Student: The target is a HalOD1 output domain-containing protein from Haloarculaceae: MEHPKTLATSAEFVESVSPLEFDTESESFRATYHSGHDSTSLAVIAVVATALDREPQNLTPLQSVIEVDALDILMGSSTGPSNCDRISFAYHGFELTVTNEGVIKATSSRE

The starting binder is a nanobody, numbered sequentially rather than by an antibody scheme: EVQLVESGGGVVQPGGSLRLSCAASGSISSADYVAWYRQAPGKQRELVALIIFDGNTKSADSVKGRFTISRVNAKDTVYLQMNSLRPEDTALYYCYMFDSRGEENYNYWGQGTLVTVSS

A model of the two together, with the target as the first chain:
């Protein structure tokens, strides 16, 4: 299982994303990030890119599946803490769940 | 397919108030969240406020304390109460609904309602 080495430490990517843990029974990836300091939308991109072993630029744009500014505000990446406990959405064949405690879970969706 | 119809826009003086309505043709209470966006000519669309299925709300800093989003489930309608309006609030205001079910995301936009704040 890889950690997020494909995530550049440059200004374009999230440095706080933990190594991905993978649970073969549930076919899900899990990571954490610092939601008070880093963008939720970029952390989601980082997790999915790492899970698929792809460059972020080769992913379907996250904006095409969810409004990224809404996601960032819901999860507290802008100003002030978020009141939203969690949000889920479909992206790249995963059901993504993001919590207000900085947990990202990507679970394989079935057809 | 859900249709969203905004209303309540108009011309108002600085310091005035307006209430925008967003009526949905389907259940708005089951959506993951509903939001108001706005776009001034030549500018990018920006989030104004949102309300989550459980009733929790968030607002952009530029409108915090002046705008309040609310929902009336019996009417499948979301409102934006806008107080202390300023000329920079002039924009086309859009309703947006997001709902994720299983393996699909549903994104719905209204056509917009115009708010003009001028002396």
């Amino acid at each position: 299982m890889e950690h997020p080495k494909t995530l550049a430490t440059s200004a374009e990517f999230v440095e706080s994303v933990s190594p991905l843990e993978f649970d073969t029974e549930s076919e899900s990836f899990r990571a954490t990030y610092h939601s008070g300091h880093d963008s939720t939308s970029l952390a989601v991109i980082a997790v999915v890119a790492t899970a698929l072993d792809r460059e972020p630029q080769n992913l379907t744009p996250l904006q095409s599946v969810i409004e990224v500014d809404a996601l960032d505000i819901l999860m507290g990446s802008s100003t002030g803490p978020s009141n939203c406990d969690r949000i889920s959405f479909a992206y790249h064949g995963f059901e993504l769940t993001v919590t207000n405690e900085g947990v990202i879970k990507a679970t394989s969706s079935r057809e | 397919e859900v249709q969203l119809v905004e209303s309540g826009g108009g011309v108002v003086q600085p310091g005035g108030s307006l209430r925008l309505s967003c009526a949905a043709s389907g259940s708005i209470s089951s959506a993951d969240y509903v939001a108001w966006y706005r776009q001034a000519p030549g500018k990018q669309r920006e989030l104004v406020a949102l309300i989550i299925f459980d009733g929790n709300t968030k607002s952009a800093d530029s409108v915090k304390g002046r705008f309040t989003i609310s929902r009336v489930n019996a009417k499948d309608t979301v409102y934006l109460q806008m107080n202390s309006l300023r000329p920079e609030d002039t924009a086309l205001y859009y309703c947006y609904m997001f709902d994720s079910r299983g393996e699909e995301n549903y994104n719905y936009w209204g056509q917009g309602t115009l708010v003009t704040v001028s002396s």

What is the site like?

Tutor: The target offers helical Asp69, Ala70, Ile73 and Leu74, a strand from Ile87 to Ala90, and a loop bearing Ile66 and Glu67. All structures and binding effects here come from prediction, not laboratory measurement. Each candidate is compared with the parent, the best design so far.

Student: The binder's Ser100, in CDR3, lies against the target's Phe89. Is serine 100 to phenylalanine predicted to bind more strongly?

Tutor: No, far more weakly, with no reliable pose. The ring may not fit in this setting.

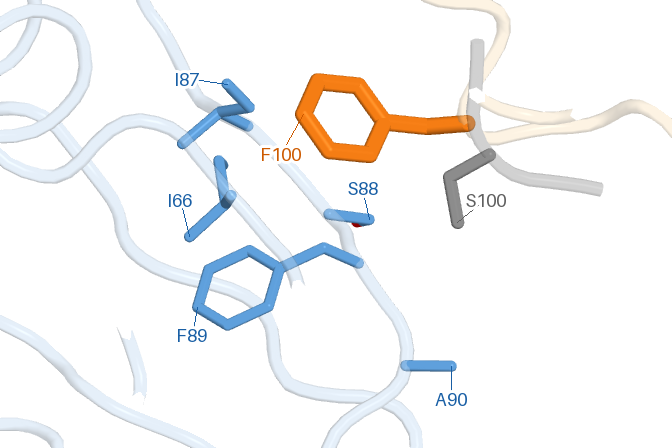
Serine 100 to phenylalanine, overlaid near the target's Phe89, with the old side chain gray, the new orange and target residues blue. Throughout, dashed lines are the polar contacts of just the one model drawn; a bond that most other predictions lack is treated as absent in the text.

Student: The binder's Arg101, in CDR3, has no steady contact. Is arginine 101 to alanine deleterious?

Tutor: No, it is predicted to be advantageous, and joins the parent. Ala101 makes no lasting contact either, but the binder's Lys58 gains a hydrogen bond to the target's Ile73 backbone, so the benefit may be indirect.

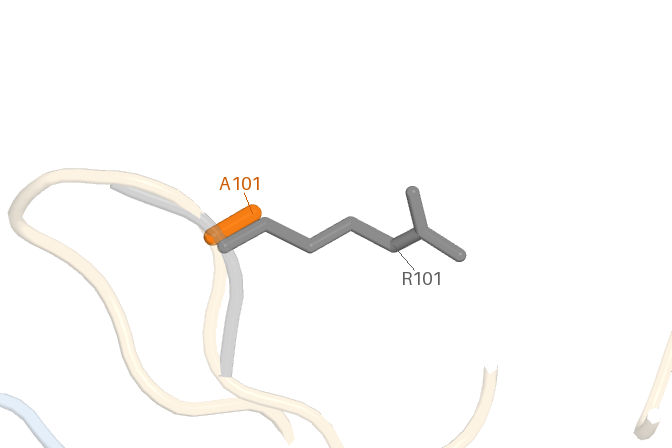
Arginine 101 to alanine, with no target residue close enough to draw.

Student: The binder's Ser100 now grazes the target's Ser88, Phe89 and Ala90. Is binding better after serine 100 to phenylalanine on this parent?

Tutor: It is predicted to be far worse, again without a reliable pose. Removing the neighbouring arginine apparently doesn't accommodate the ring.

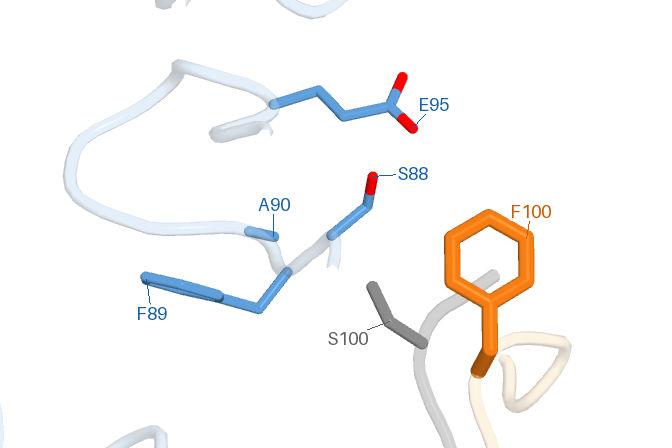
Serine 100 to phenylalanine, overlaid near the target's Ser88, Phe89 and Ala90.

Student: The binder's Leu50, in CDR2, rests on the target's Leu74. Would leucine 50 to arginine help or hurt?

Tutor: Hurt, the prediction says. The pose changes, and arginine only brushes the target's Asp69 and Ile73. A long, charged side chain probably suits this nonpolar patch poorly.

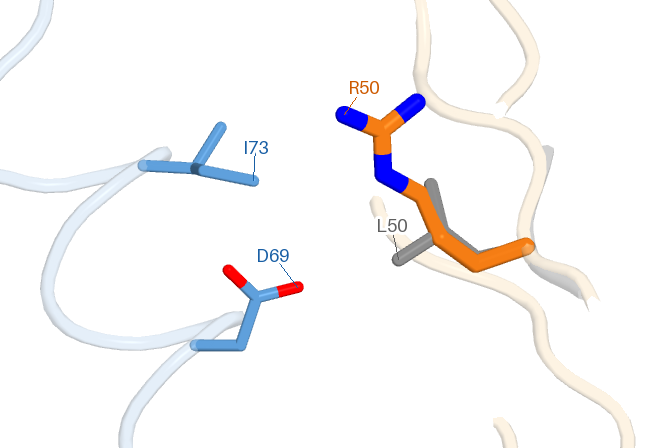
Leucine 50 to arginine in the new pose, near the target's Asp69 and Ile73.

Student: The binder's Tyr96, in CDR3, lies against the target's Glu67. Does tyrosine 96 to arginine enhance predicted affinity?

Tutor: No, it is greatly diminished, and no dependable pose emerges. An opposite charge seems a poor substitute for tyrosine's packing.

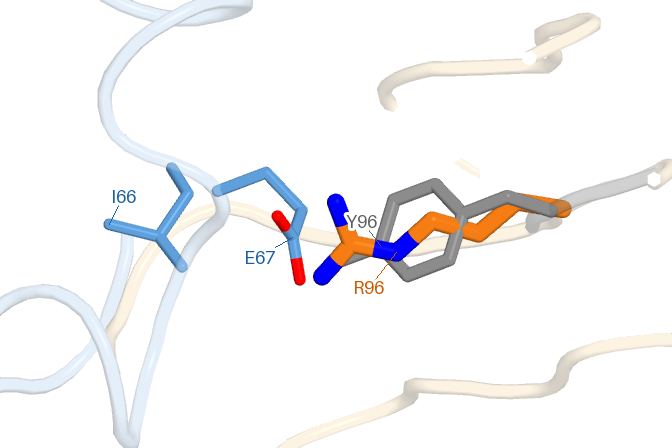
Tyrosine 96 to arginine, overlaid near the target's Ile66 and Glu67.

Student: The binder's Asp54, in CDR2, skims the target's Asn83, while Tyr96 meets its Glu67. How does aspartate 54 to isoleucine with tyrosine 96 to phenylalanine alter recognition?

Tutor: Predicted recognition worsens sharply, leaving no convincing pose. Both replacements remove polar groups, and either could be responsible.

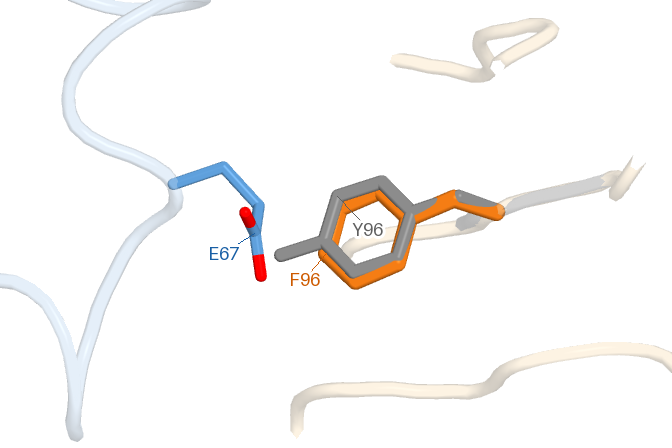
Tyrosine 96 to phenylalanine, overlaid near the target's Glu67.

Student: Is leucine 50 to valine, at the binder's contact with the target's Leu74, predicted to bind more strongly?

Tutor: No, it appears comparable, so leucine stays. Valine keeps that contact, and the binder's Tyr37 gains packing against the target's Asp69. A smaller hydrophobic side chain seems sufficient.

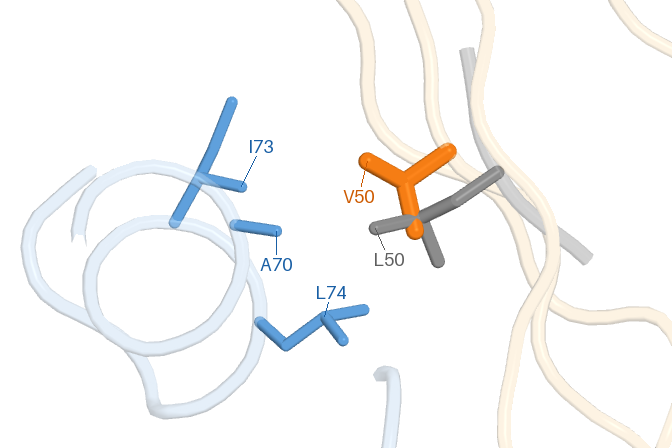
Leucine 50 to valine, beside the target's Ala70, Ile73 and Leu74.

Student: The binder's Lys58, in CDR2, leans on the target's Ile73 and hydrogen-bonds to its backbone and to Thr79. Is lysine 58 to glutamine deleterious?

Tutor: Yes, by prediction. Glutamine still touches Ile73, but both bonds go, as does the binder's Ile52 contact with the target's Leu74. Lysine's reach and charged tip probably matter.

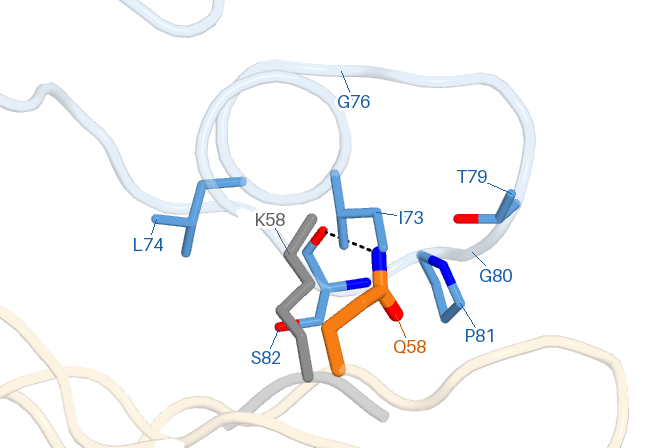
Lysine 58 to glutamine, near the target's Ile73, Leu74 and Thr79.

Student: The binder's Leu50 and Tyr96 touch the target's Leu74 and Glu67, respectively. Is binding better after leucine 50 to aspartate with tyrosine 96 to phenylalanine?

Tutor: It is predicted to be much worse, with no trustworthy pose. Burying a charge could be costly, as could losing the hydroxyl; this pair cannot separate them.

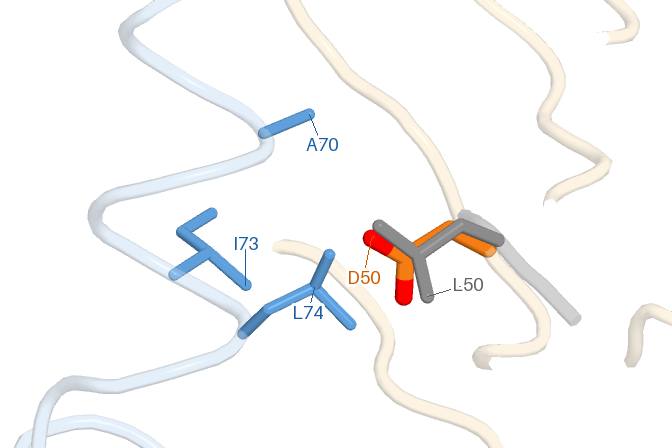
Leucine 50 to aspartate, overlaid near the target's Ala70, Ile73 and Leu74.

Student: The binder's Phe98, in CDR3, nestles against the target's Ile66 and Phe89. Would phenylalanine 98 to arginine help or hurt?

Tutor: Hurt badly, according to the prediction, which finds no reliable pose. These nonpolar neighbours probably cannot accommodate a charge.

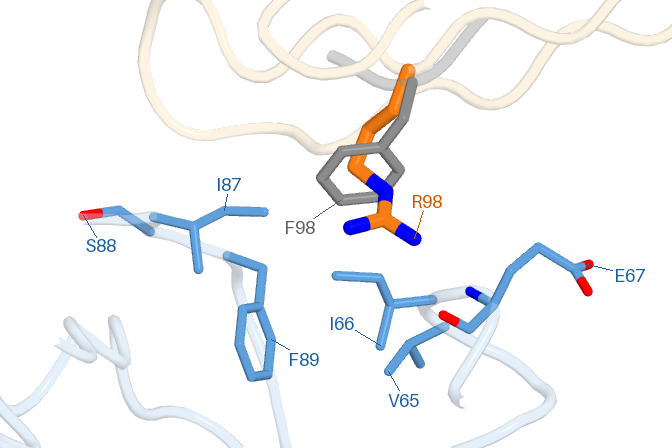
Phenylalanine 98 to arginine, overlaid near the target's Ile66 and Phe89.

Student: The binder's Glu103, in CDR3, touches the target's Glu111. Does glutamate 103 to glycine enhance predicted affinity?

Tutor: No, it is comparable, and glutamate stays. Glycine only grazes the target's Ala90 and Glu95, suggesting the original side chain contributes little.

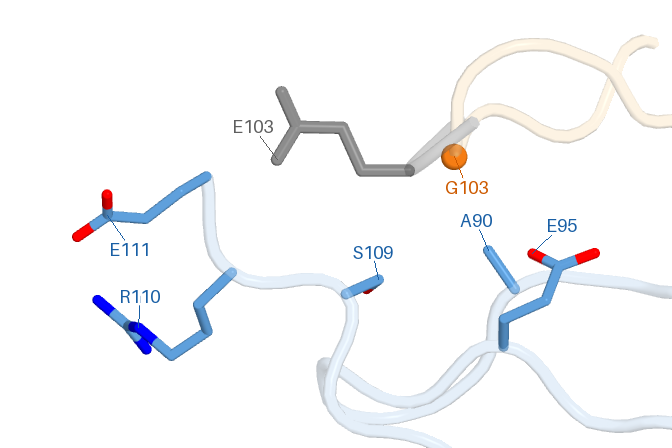
Glutamate 103 to glycine, near the target's Ala90, Glu95 and Glu111.

Student: The binder's Gly102, in CDR3, brushes the target's Ala90. How does glycine 102 to threonine alter recognition?

Tutor: Predicted recognition worsens greatly, with no credible pose. So light a contact doesn't explain that; perhaps this loop shape relies on glycine's flexibility.

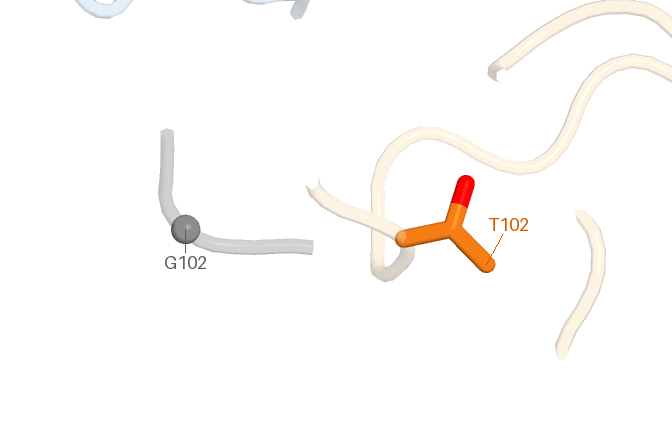
Glycine 102 to threonine, overlaid with no target residue close enough to draw.

Student: The binder's Phe98 meets the target's Ile66 and Phe89, and Gly102 skims its Ala90. Is phenylalanine 98 to leucine with glycine 102 to serine predicted to bind more strongly?

Tutor: No, it appears comparable, and neither is kept. Leucine retains only Ile66, and serine has no steady contact. The pose differs, which may be how the pair is tolerated.

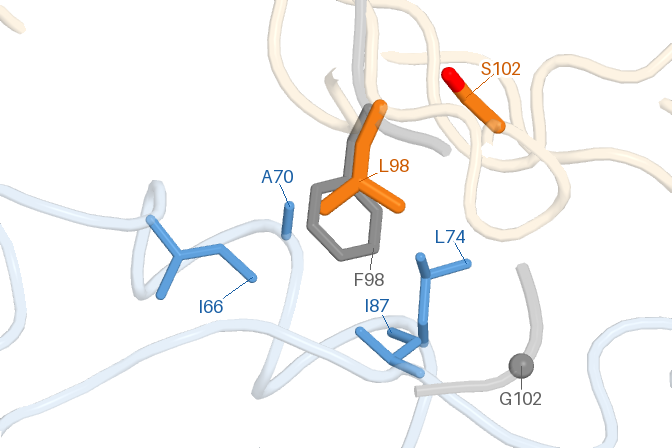
Phenylalanine 98 to leucine and glycine 102 to serine in the new pose, with the target's Ile66, Ala70, Leu74 and Ile87.

Student: The binder's Tyr33, in CDR1, sits against the target's Ala70, Leu74 and Ile87. Is tyrosine 33 to phenylalanine deleterious?

Tutor: No, it is predicted to be highly advantageous, and enters the parent. The ring keeps all three contacts, probably shedding a hydroxyl ill suited to nonpolar surroundings. The binder's Tyr37 also gains packing on the target's Asp69, and Asn107 a hydrogen bond to its Val65 backbone.

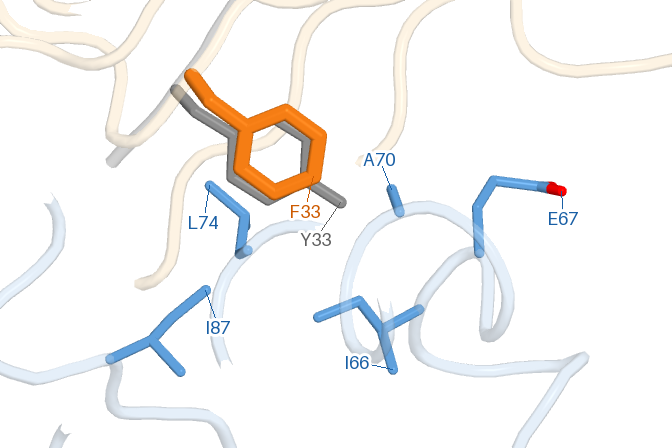
Tyrosine 33 to phenylalanine, beside the target's Ala70, Leu74 and Ile87.

Student: The binder's Tyr96 now both rests on the target's Glu67 and hydrogen-bonds to its backbone. Is binding better after tyrosine 96 to asparagine?

Tutor: It is predicted to be far worse. Asparagine scarcely reaches Glu67, and the binder's Asn107 loses its bond to the target's Val65. Tyrosine's length and ring both seem useful.

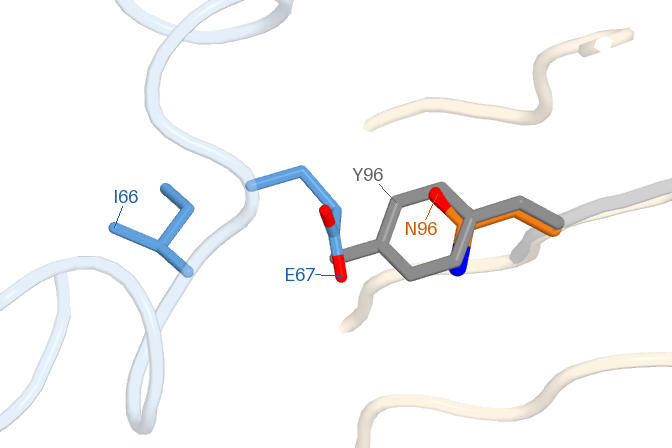
Tyrosine 96 to asparagine, near the target's Ile66 and Glu67.

Student: In the binder's CDR3, Ser100 grazes the target's Ser88 to Ala90, and Asn107 bonds to its Val65 backbone. Would serine 100 to phenylalanine with asparagine 107 to glutamine help or hurt?

Tutor: Help, by prediction, and both are kept. Phe100 covers the target's Ser88, Phe89, Ala90 and Glu95. Gln107 rests on its Val65 and bonds to the Ser64 and Val65 backbones. The binder's Glu103 leaves the target's Ser109 and nears the like-charged Glu95. Phe33 or Gln107 may let the previously unfavorable ring settle, but neither new replacement can be credited alone.

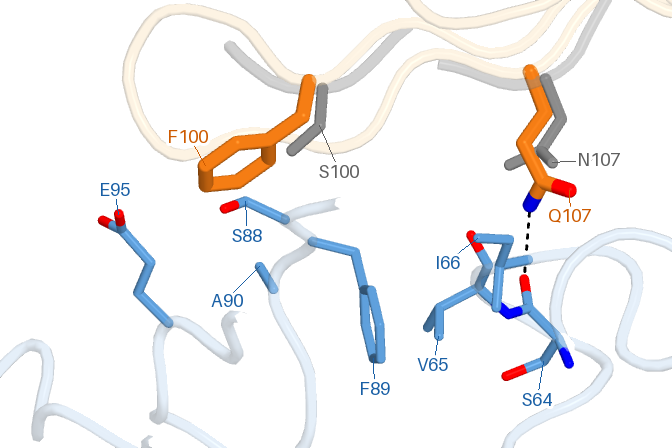
Serine 100 to phenylalanine and asparagine 107 to glutamine, with the target's Ser64, Val65 and Ser88 to Ala90.

Student: The binder's Val34, in CDR1, and Phe53, in CDR2, lack steady contacts. Does valine 34 to isoleucine with phenylalanine 53 to serine enhance predicted affinity?

Tutor: No, it is comparable, so the parent stands. Neither new residue engages the target, which may explain it, although the binder's Ile52 loses the target's Leu74.

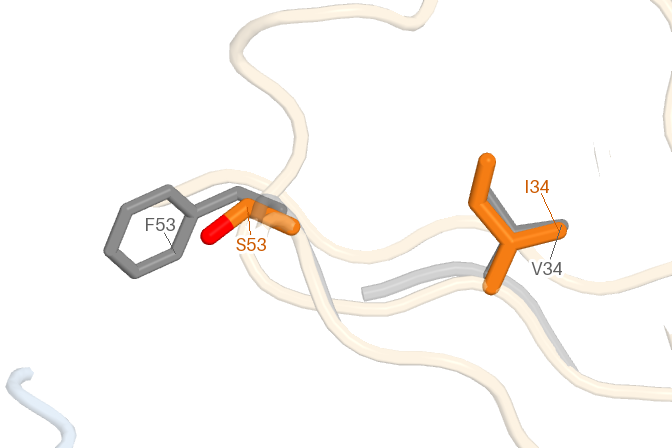
Valine 34 to isoleucine and phenylalanine 53 to serine, with no target residue close enough to draw.

Student: The binder's Gly102 now has no steady contact. How does glycine 102 to serine alone alter recognition?

Tutor: Predicted recognition worsens severely, without a dependable pose. Contacts don't explain it. Serine was tolerated alongside Leu98 in another pose, so any need for glycine seems to depend on context.

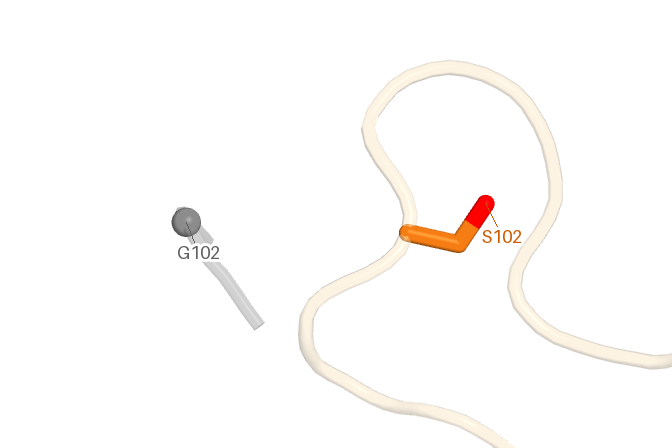
Glycine 102 to serine, overlaid with no target residue close enough to draw.

Student: The binder's Phe53 lacks steady contacts, and its Glu103 lies near the target's Glu95. Is phenylalanine 53 to serine with glutamate 103 to glycine predicted to bind more strongly?

Tutor: No, it appears comparable, and neither is kept. Serine stays clear of the target, and glycine just brushes its Ala90. The like-charge pairing apparently costs little.

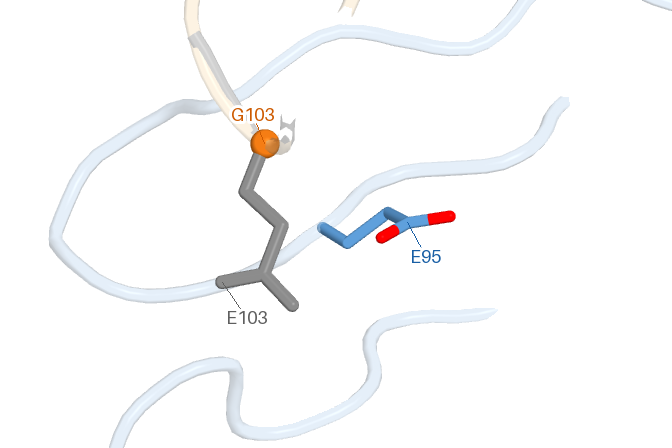
Glutamate 103 to glycine, near the target's Glu95.

Student: Which design is best overall?

Tutor: The one carrying Phe33, Phe100, Ala101 and Gln107, predicted to bind far better than the start, with a confidently modelled interface: EVQLVESGGGVVQPGGSLRLSCAASGSISSADFVAWYRQAPGKQRELVALIIFDGNTKSADSVKGRFTISRVNAKDTVYLQMNSLRPEDTALYYCYMFDFAGEENYQYWGQGTLVTVSS

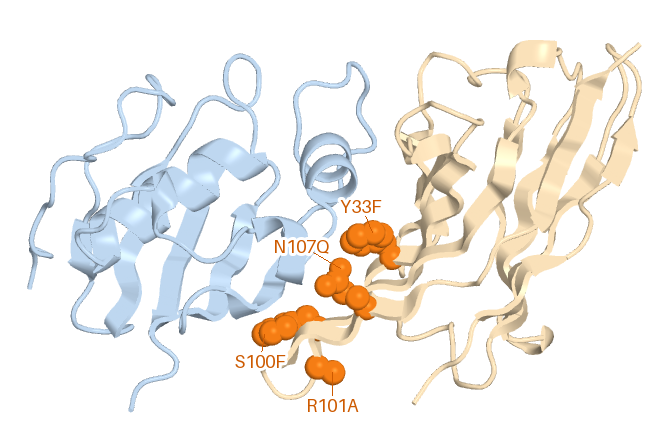
The final complex, with target pale blue, binder pale orange and changed side chains as orange spheres.

Student: What does this target want from a binder?

Tutor: The predictions favor nonpolar side chains over its hydrophobic face: phenylalanine at binder position 33, leucine or valine at 50, and Phe98. Around that, they favor Tyr96 against the target's Glu67 and Lys58 for hydrogen bonds. The binder's unchanged framework also contributes, with Arg45 forming a salt bridge to the target's Glu67 and Tyr37 bonding to its Asp69.

In the binder's CDR3, they favor alanine over arginine at 101, and Phe100 only in company with Phe33 and Gln107. Positions 34, 53 and 103 look tolerant. They disfavor charge at 50 or 98, replacing Tyr96 or Lys58, and giving up Gly102 in this pose.